# Mutating a nanobody against a Peptoniphilus DUF1659 protein

The starting design was a 125-residue nanobody modelled against a DUF1659 domain-containing protein from Peptoniphilus. All structures and binding effects described here were predicted by computation, and none was measured.

Target sequence: MDELKKSLRIVYNGGTDGHGKMLTKSQTYSGLIPEATDENLKSAANALAGLCANKMIYAEVSTVQRLK

Starting nanobody: QVQLVESGGGSVQAGGSLRLSCAASGQTSSIDSMGWFRQAPGKEREGVAALVRGLGGAYYADSVKGRFTVSLDNAKNTVYLQMNSLKPEDTALYYCAADSGSVDLRYGANNFQYWGQGTQVTVSA

Co-folded model of the target and the binder:
Amino acid sequence: MDELKKSLRIVYNGGTDGHGKMLTKSQTYSGLIPEATDENLKSAANALAGLCANKMIYAEVSTVQRLK
Amino acid sequence: QVQLVESGGGSVQAGGSLRLSCAASGQTSSIDSMGWFRQAPGKEREGVAALVRGLGGAYYADSVKGRFTVSLDNAKNTVYLQMNSLKPEDTALYYCAADSGSVDLRYGANNFQYWGQGTQVTVSA
């Protein structure tokens, strides 16, 4: 597999600004193992969100393949 | 079904060390993450450390980084939490937890699928 990379991004509720607009915070993990399944990544998101005081809104997986 | 049993809790003075164990049994091949949570009286339960298969490593809450180490003995299906440089603020009921990833993402206080009964850690000044 030519240079396939996966990353996991978790987006958390970051509170509100002085006008009631919701703010977000995110954390990105780029060390995903190449064989990671969707089930592995859902479990990872649940586990990592458990370590954060902010509440998770959603999680994303990005897959990038470099053409040679 | 997965069953988790914690052990190793106790009382220690500040600066001391303890090692918690969490033995997993049942359908353990489905477990993708295992971790430790803690809850002090009057506080919300908070995550402490986790082992995550998809990322191949250990992750920690900021409050325990550099002091706590989580590890796995695959042969025994047992996860450990080595707690060093303990502080009175670490006093809590410590829970082992596990997750399989076979269900949708969990939004809220219950981030893991399976939980143990907890083991008490008390750190005196």
């Amino acid at each position: 597999m030519d240079e396939l990379k996966k990353s996991l991004r978790i987006v958390y509720n970051g509170g509100t600004d002085g006008h009631g607009k919701m703010l977000t915070k995110s954390q990105t993990y780029s060390g995903l193992i190449p064989e990671a399944t969707d089930e592995n990544l859902k479990s990872a998101a649940n586990a990592l969100a458990g370590l954060c005081a902010n509440k998770m809104i959603y999680a994303e997986v990005s897959t990038v393949q470099r053409l040679k | 079904q997965v069953q988790l049993v914690e052990s190793g809790g106790g009382s220690v003075q500040a600066g001391g060390s303890l090692r918690l164990s969490c033995a997993a049994s049942g359908q353990t091949s489905s477990i993708d993450s295992m971790g430790w949570f803690r809850q002090a009286p009057g506080k919300e339960r908070e995550g402490v450390a986790a082992l995550v298969r998809g990322l191949g490593g250990a992750y920690y809450a900021d409050s325990v980084k550099g002091r706590f180490t989580v590890s796995l003995d695959n042969a025994k299906n047992t996860v450990y939490l080595q707690m060093n440089s303990l502080k009175p603020e670490d006093t809590a009921l410590y829970y082992c937890a596990a997750d399989s990833g076979s269900v949708d993402l969990r939004y809220g206080a219950n981030n893991f699928q399976y939980w143990g009964q907890g083991t008490q850690v008390t750190v005196s000044a």

Residues are numbered sequentially along each chain, without an antibody numbering scheme.

The nanobody lay along the target helix spanning Glu39 to Leu51. Its CDR1 residues Asp32 and Ser33 hydrogen-bonded to target Asn40 and Ser43, respectively. In CDR2, Val52, Leu55 and Tyr59 covered a largely nonpolar patch formed by target Tyr29, Leu32, Ala44 and Leu48. CDR3 reached target Lys42, Asn46, Ala47 and Met56, while the framework met target Gly50.

Each mutant was made from, and compared with, the best design up to that point, called the parent sequence.

## 1. Glycine 54 to serine

After mutation of glycine 54 to serine, the nanobody was predicted to hold the target far more loosely than the parent sequence did. Gly54 in CDR2 had formed a backbone hydrogen bond with target Ile33, but the mutant could not be placed reliably. A small polar side chain may be a poor match for the nonpolar groups nearby.

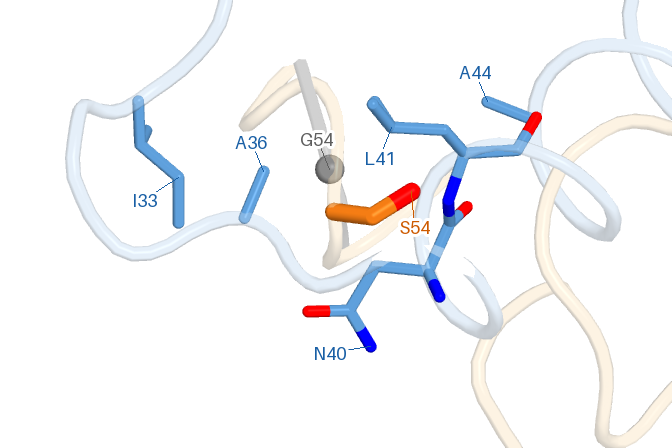
Glycine 54 to serine, overlaid on the parent's pose near target Ile33, Ala36 and Asn40, with the old residue gray, the new orange and the target's blue. The close-ups each come from a single predicted structure, whose polar contacts are dashed; the text counts only contacts that most of the models share.

## 2. Glycine 54 to serine and phenylalanine 112 to tyrosine

With glycine 54 changed to serine and phenylalanine 112 to tyrosine, predicted binding was much worse. Phe112 in CDR3 had rested on target Ala47, and no dependable pose remained. Since Ser54 alone had caused a similar loss, the effect of the tyrosine's added hydroxyl could not be judged.

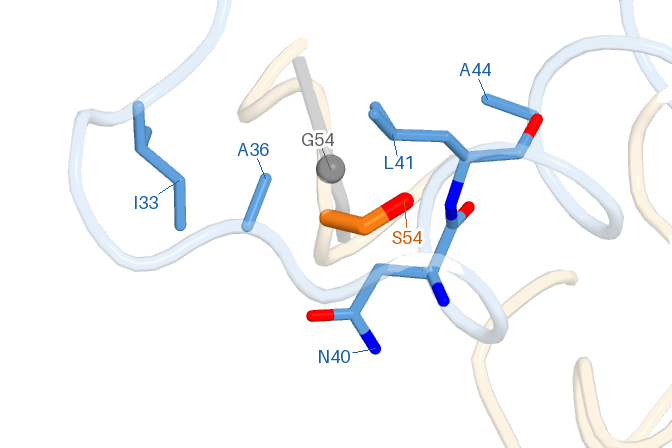
Glycine 54 to serine in the double mutant, overlaid on the parent's pose near target Ile33 and Asn40.

## 3. Arginine 53 to lysine

Relative to the parent sequence, arginine 53 to lysine seemed to leave predicted complex formation unaffected. Both positively charged side chains only grazed target Ile33 and Asn40, which probably explains the tolerance. Nanobody Asn111 gained a hydrogen bond to the backbone of target Asn46, without evident benefit, and the mutation was not kept.

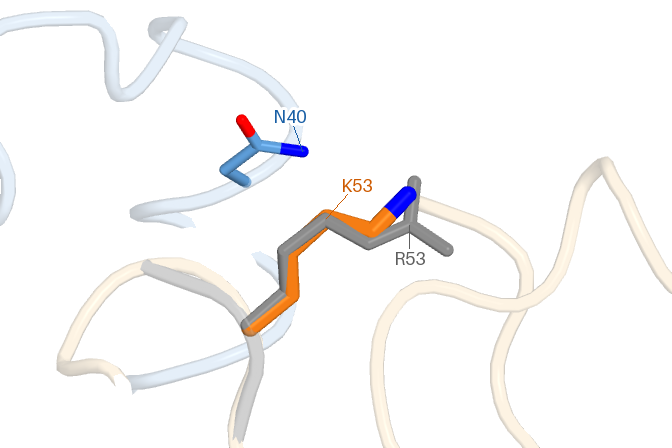
Arginine 53 to lysine, beside target Asn40.

## 4. Leucine 105 to glutamine

After leucine 105 became glutamine, the modelled hold on the target loosened. Leu105 in CDR3 had packed against target Lys42 and Met56, whereas glutamine made no lasting contact. Methionine and the hydrocarbon stem of lysine both offer nonpolar surface, which an amide is presumably less suited to cover.

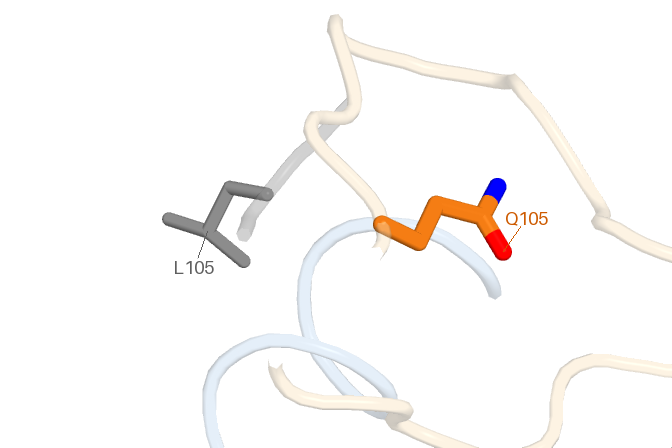
Leucine 105 to glutamine, with the parent overlaid on the new pose and no target residue near enough to draw.

## 5. Serine 33 to isoleucine and alanine 50 to isoleucine

With serine 33 and alanine 50 both changed to isoleucine, the nanobody was expected to bind far worse. Ser33 had hydrogen-bonded to target Ser43, and Ala50 had lightly touched target Ala47 and Leu51. The mutant had no convincing pose. Loss of the hydroxyl or crowding against the helix could have been responsible.

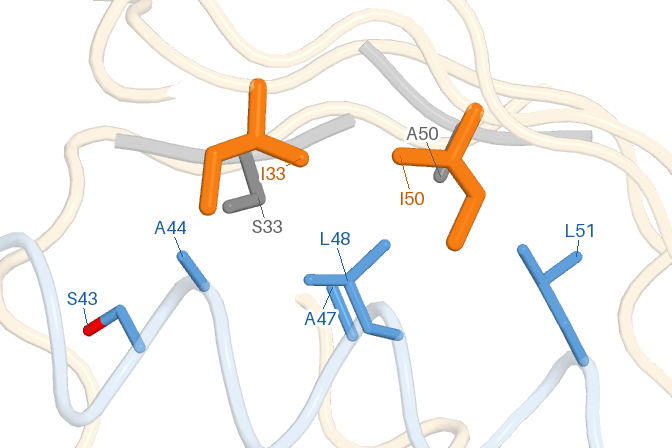
Serine 33 and alanine 50 to isoleucine, with target Ser43, Ala47 and Leu51.

## 6. Phenylalanine 112 to leucine

Phenylalanine 112 to leucine appeared neither to favor nor to disfavor the modelled complex. Leucine preserved the contact with target Ala47 and also met target Asn46, suggesting that a nonpolar side chain sufficed here without an aromatic ring. The parent sequence retained Phe112.

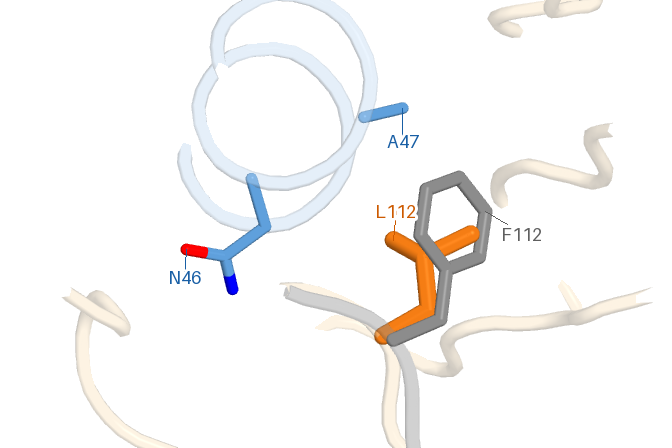
Phenylalanine 112 to leucine, against target Asn46 and Ala47.

## 7. Serine 102 to threonine and leucine 105 to proline

After mutation of serine 102 to threonine and leucine 105 to proline, the predicted grip was far weaker. Ser102 had made no stable contact, while Leu105 had covered target Lys42 and Met56. No reliable pose emerged. Proline, which shortens the side chain and constrains the backbone, was the likelier cause, although it was not tested alone.

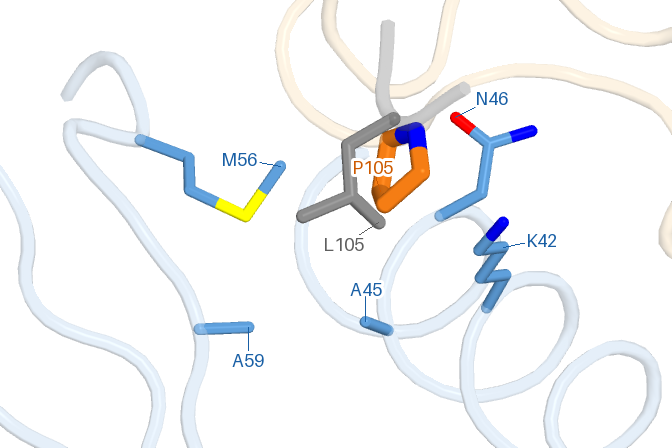
Leucine 105 to proline, near target Lys42, Asn46 and Met56.

## 8. Glycine 54 to tryptophan and serine 102 to histidine

With glycine 54 changed to tryptophan and serine 102 to histidine, predicted binding improved, and this mutant became the parent sequence. Trp54 kept the backbone hydrogen bond to target Ile33 and added packing against Ile33, Ala36 and Asn40. His102 only brushed target Glu39. Burial of the broad indole ring was a plausible source of the gain, but neither mutation was isolated.

Elsewhere, nanobody Asp32 switched its hydrogen bond from target Asn40 to Ser43, and nanobody Ser33 lost its bonding to that serine. Nanobody Val52 and Ala109 gained contacts with target Leu48 and Asn46, respectively.

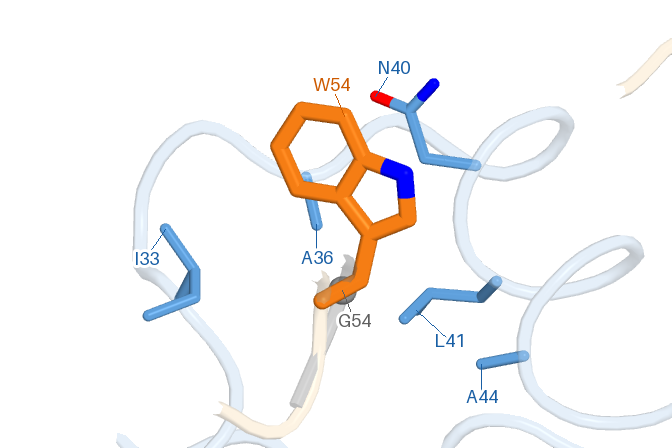
Glycine 54 to tryptophan, among target Ile33, Ala36 and Asn40.

## 9. Serine 33 to arginine and glycine 56 to leucine

Together, serine 33 to arginine and glycine 56 to leucine strongly disfavored the predicted complex. Ser33 now only skimmed target Ser43 and Ala47, and Gly56 had no persistent contact, yet the mutant found no trustworthy pose. Lost contacts explained little; added bulk or altered loop shape may have mattered.

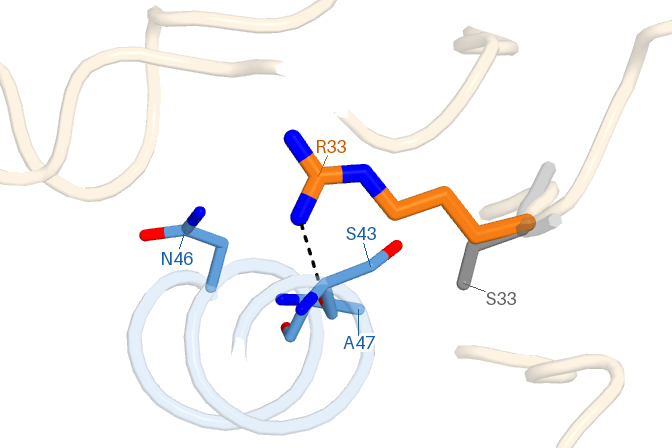
Serine 33 to arginine, near target Ser43, Asn46 and Ala47.

## 10. Leucine 55 to asparagine

After leucine 55 became asparagine, the nanobody was predicted to hold on far more loosely. Leu55 had nestled among target Tyr29, Leu32 and Leu48, and the mutant's placement was uncertain. Burying an amide among such residues would probably cost it hydrogen bonds to water with little in return.

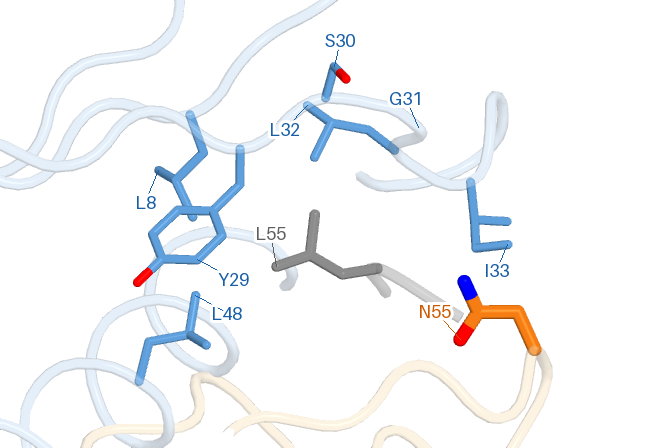
Leucine 55 to asparagine, overlaid on the parent's pose near target Tyr29, Leu32 and Leu48.

## 11. Tyrosine 59 to isoleucine

With tyrosine 59 changed to isoleucine, computed binding was much worse. Isoleucine still touched target Tyr29 and Leu48 and added Leu51. Despite new packing elsewhere, however, the backbone hydrogen bond between nanobody Gly47 and target Gly50 disappeared, as did Trp54's packing on target Ile33. The shorter, branched side chain may have seated the nanobody differently.

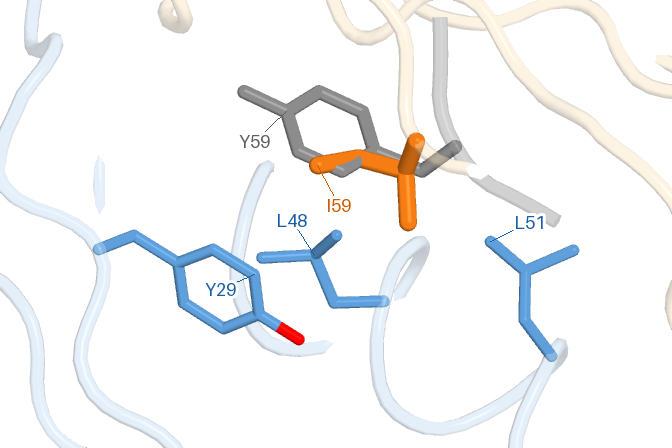
Tyrosine 59 to isoleucine, against target Tyr29, Leu48 and Leu51.

## 12. Tyrosine 59 to asparagine

Relative to the parent sequence, tyrosine 59 to asparagine heavily disfavored complex formation in the model, leaving no credible pose. A small amide presumably could not replace the ring's broad contact with target Tyr29 and Leu48.

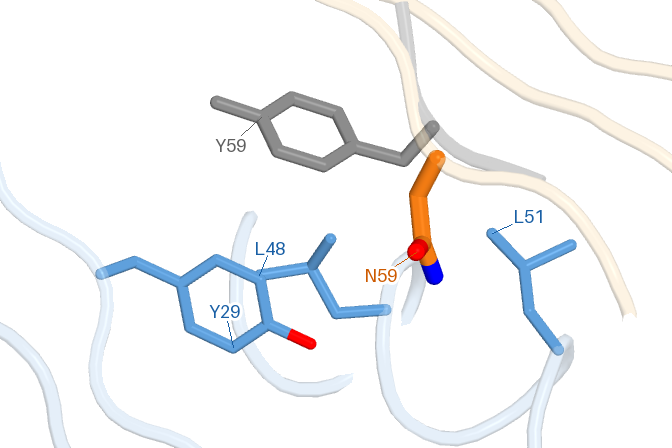
Tyrosine 59 to asparagine, overlaid on the parent's pose near target Tyr29 and Leu48.

## 13. Valine 52 to leucine and leucine 55 to lysine

After mutation of valine 52 to leucine and leucine 55 to lysine, the expected hold was far looser, and no pose was well supported. Val52 had packed on target Ala44 and Leu48, sharing the latter with Leu55. Introducing a charge into this nonpolar patch was probably costly, though the leucine at 52 may also have contributed.

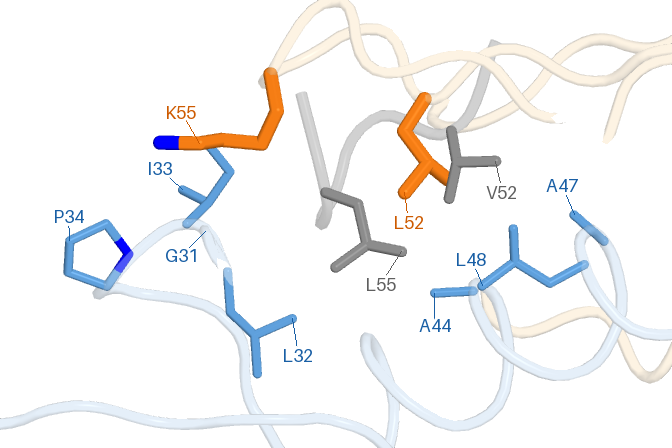
Valine 52 to leucine and leucine 55 to lysine, overlaid on the parent's pose near target Leu32, Ala44 and Leu48.

## 14. Valine 52 to isoleucine

With valine 52 changed to isoleucine, the nanobody was predicted to bind better, and this mutant became the parent sequence. Ile52 retained target Ala44 and Leu48 and also reached Ala47. Its extra carbon probably filled space over the small alanines while preserving valine's branching. Nanobody Leu55 traded target Tyr29 for Ala44, and the gain came despite nanobody Asp99 losing its hydrogen bond to target Ser43.

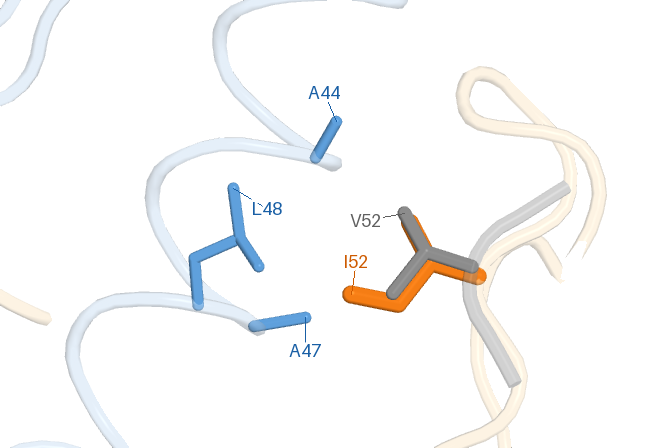
Valine 52 to isoleucine, against target Ala44, Ala47 and Leu48.

## 15. Tryptophan 54 to aspartate

Tryptophan 54 to aspartate sharply disfavored the computed complex, which had no reliable pose. The mutation replaced the ring lying against target Ile33, Ala36 and Asn40 with a carboxylate. Like Ser54, it suggested that this site tolerated a small polar group less well than either a large ring or no side chain.

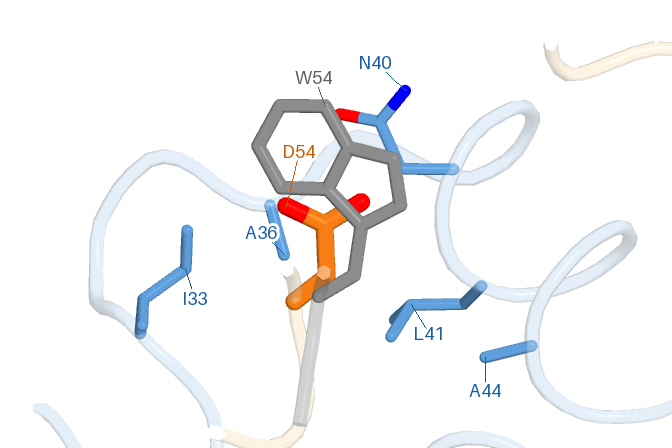
Tryptophan 54 to aspartate, near target Ile33, Ala36 and Asn40.

## 16. Tyrosine 59 to tryptophan

After tyrosine 59 became tryptophan, the predicted hold weakened greatly, and the nanobody could not be positioned with confidence. Aromatic character alone was apparently insufficient against target Tyr29 and Leu48. Together with the isoleucine and asparagine results, this pointed to a need for tyrosine's particular shape or its hydroxyl.

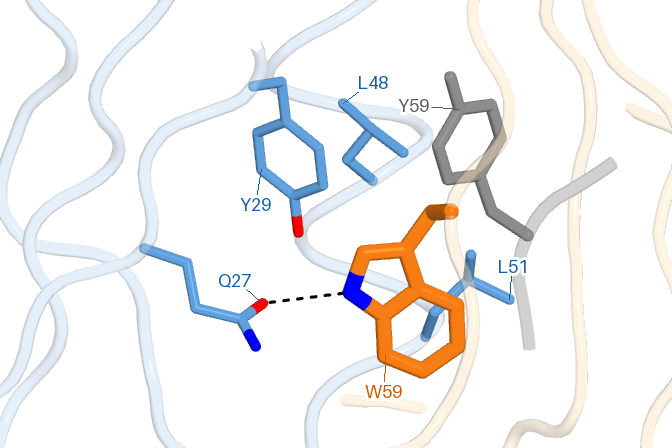
Tyrosine 59 to tryptophan, near target Gln27, Tyr29 and Leu48.

## 17. Leucine 55 to phenylalanine

With leucine 55 changed to phenylalanine, modelled binding was far worse. The ring kept target Leu32, Ala44 and Leu48 and added Leu8 and Tyr29. Nanobody Asp32 moved its hydrogen bond back to target Asn40, and Asp99 regained target Ser43. These contacts did not explain the loss, although a rigid ring might have fitted less comfortably than leucine.

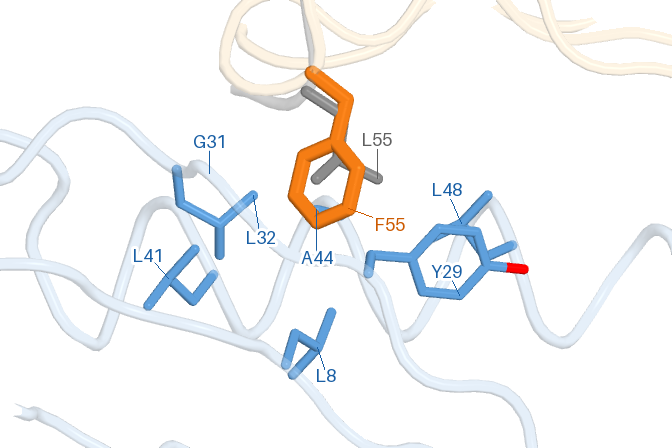
Leucine 55 to phenylalanine, among target Leu8, Tyr29, Leu32 and Leu48.

## What the target wants from a binder

The best design was mutant 14, which carried valine 52 to isoleucine, glycine 54 to tryptophan and serine 102 to histidine. It had a confidently modelled interface and was predicted to bind far better than the starting design.

Final nanobody: QVQLVESGGGSVQAGGSLRLSCAASGQTSSIDSMGWFRQAPGKEREGVAALIRWLGGAYYADSVKGRFTVSLDNAKNTVYLQMNSLKPEDTALYYCAADSGHVDLRYGANNFQYWGQGTQVTVSA

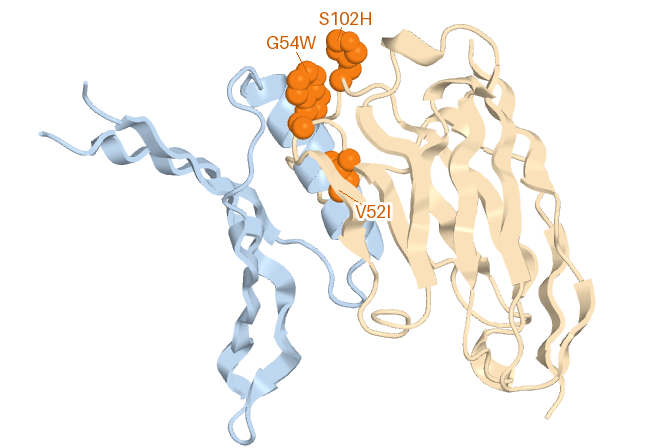
The final complex, with the target pale blue, the nanobody pale orange and the mutated side chains as orange spheres.

The predictions favored closely fitted, largely nonpolar CDR2 side chains: Ile52 over target Ala44, Ala47 and Leu48; Trp54 against target Ile33, Ala36 and Asn40; Leu55 against target Leu32, Ala44 and Leu48; and Tyr59 against target Tyr29 and Leu48. In CDR3, they favored leucine at 105 beside target Lys42 and Met56, and accepted phenylalanine or leucine at 112. Around this packing, nanobody Asp32 hydrogen-bonded to target Ser43, and the backbones of nanobody Gly47, Trp54 and Asn110 bonded to target Gly50, Ile33 and Asn46, respectively.

The predictions argued against small polar or charged residues at nanobody position 54, polar residues at 55 and 105, and every replacement tried at 59. Enlarging Ser33 was also suspect, though tested only alongside other mutations. Finally, they favored fit over sheer contact, since Phe55 and Ile59 each touched more of the target yet fared much worse.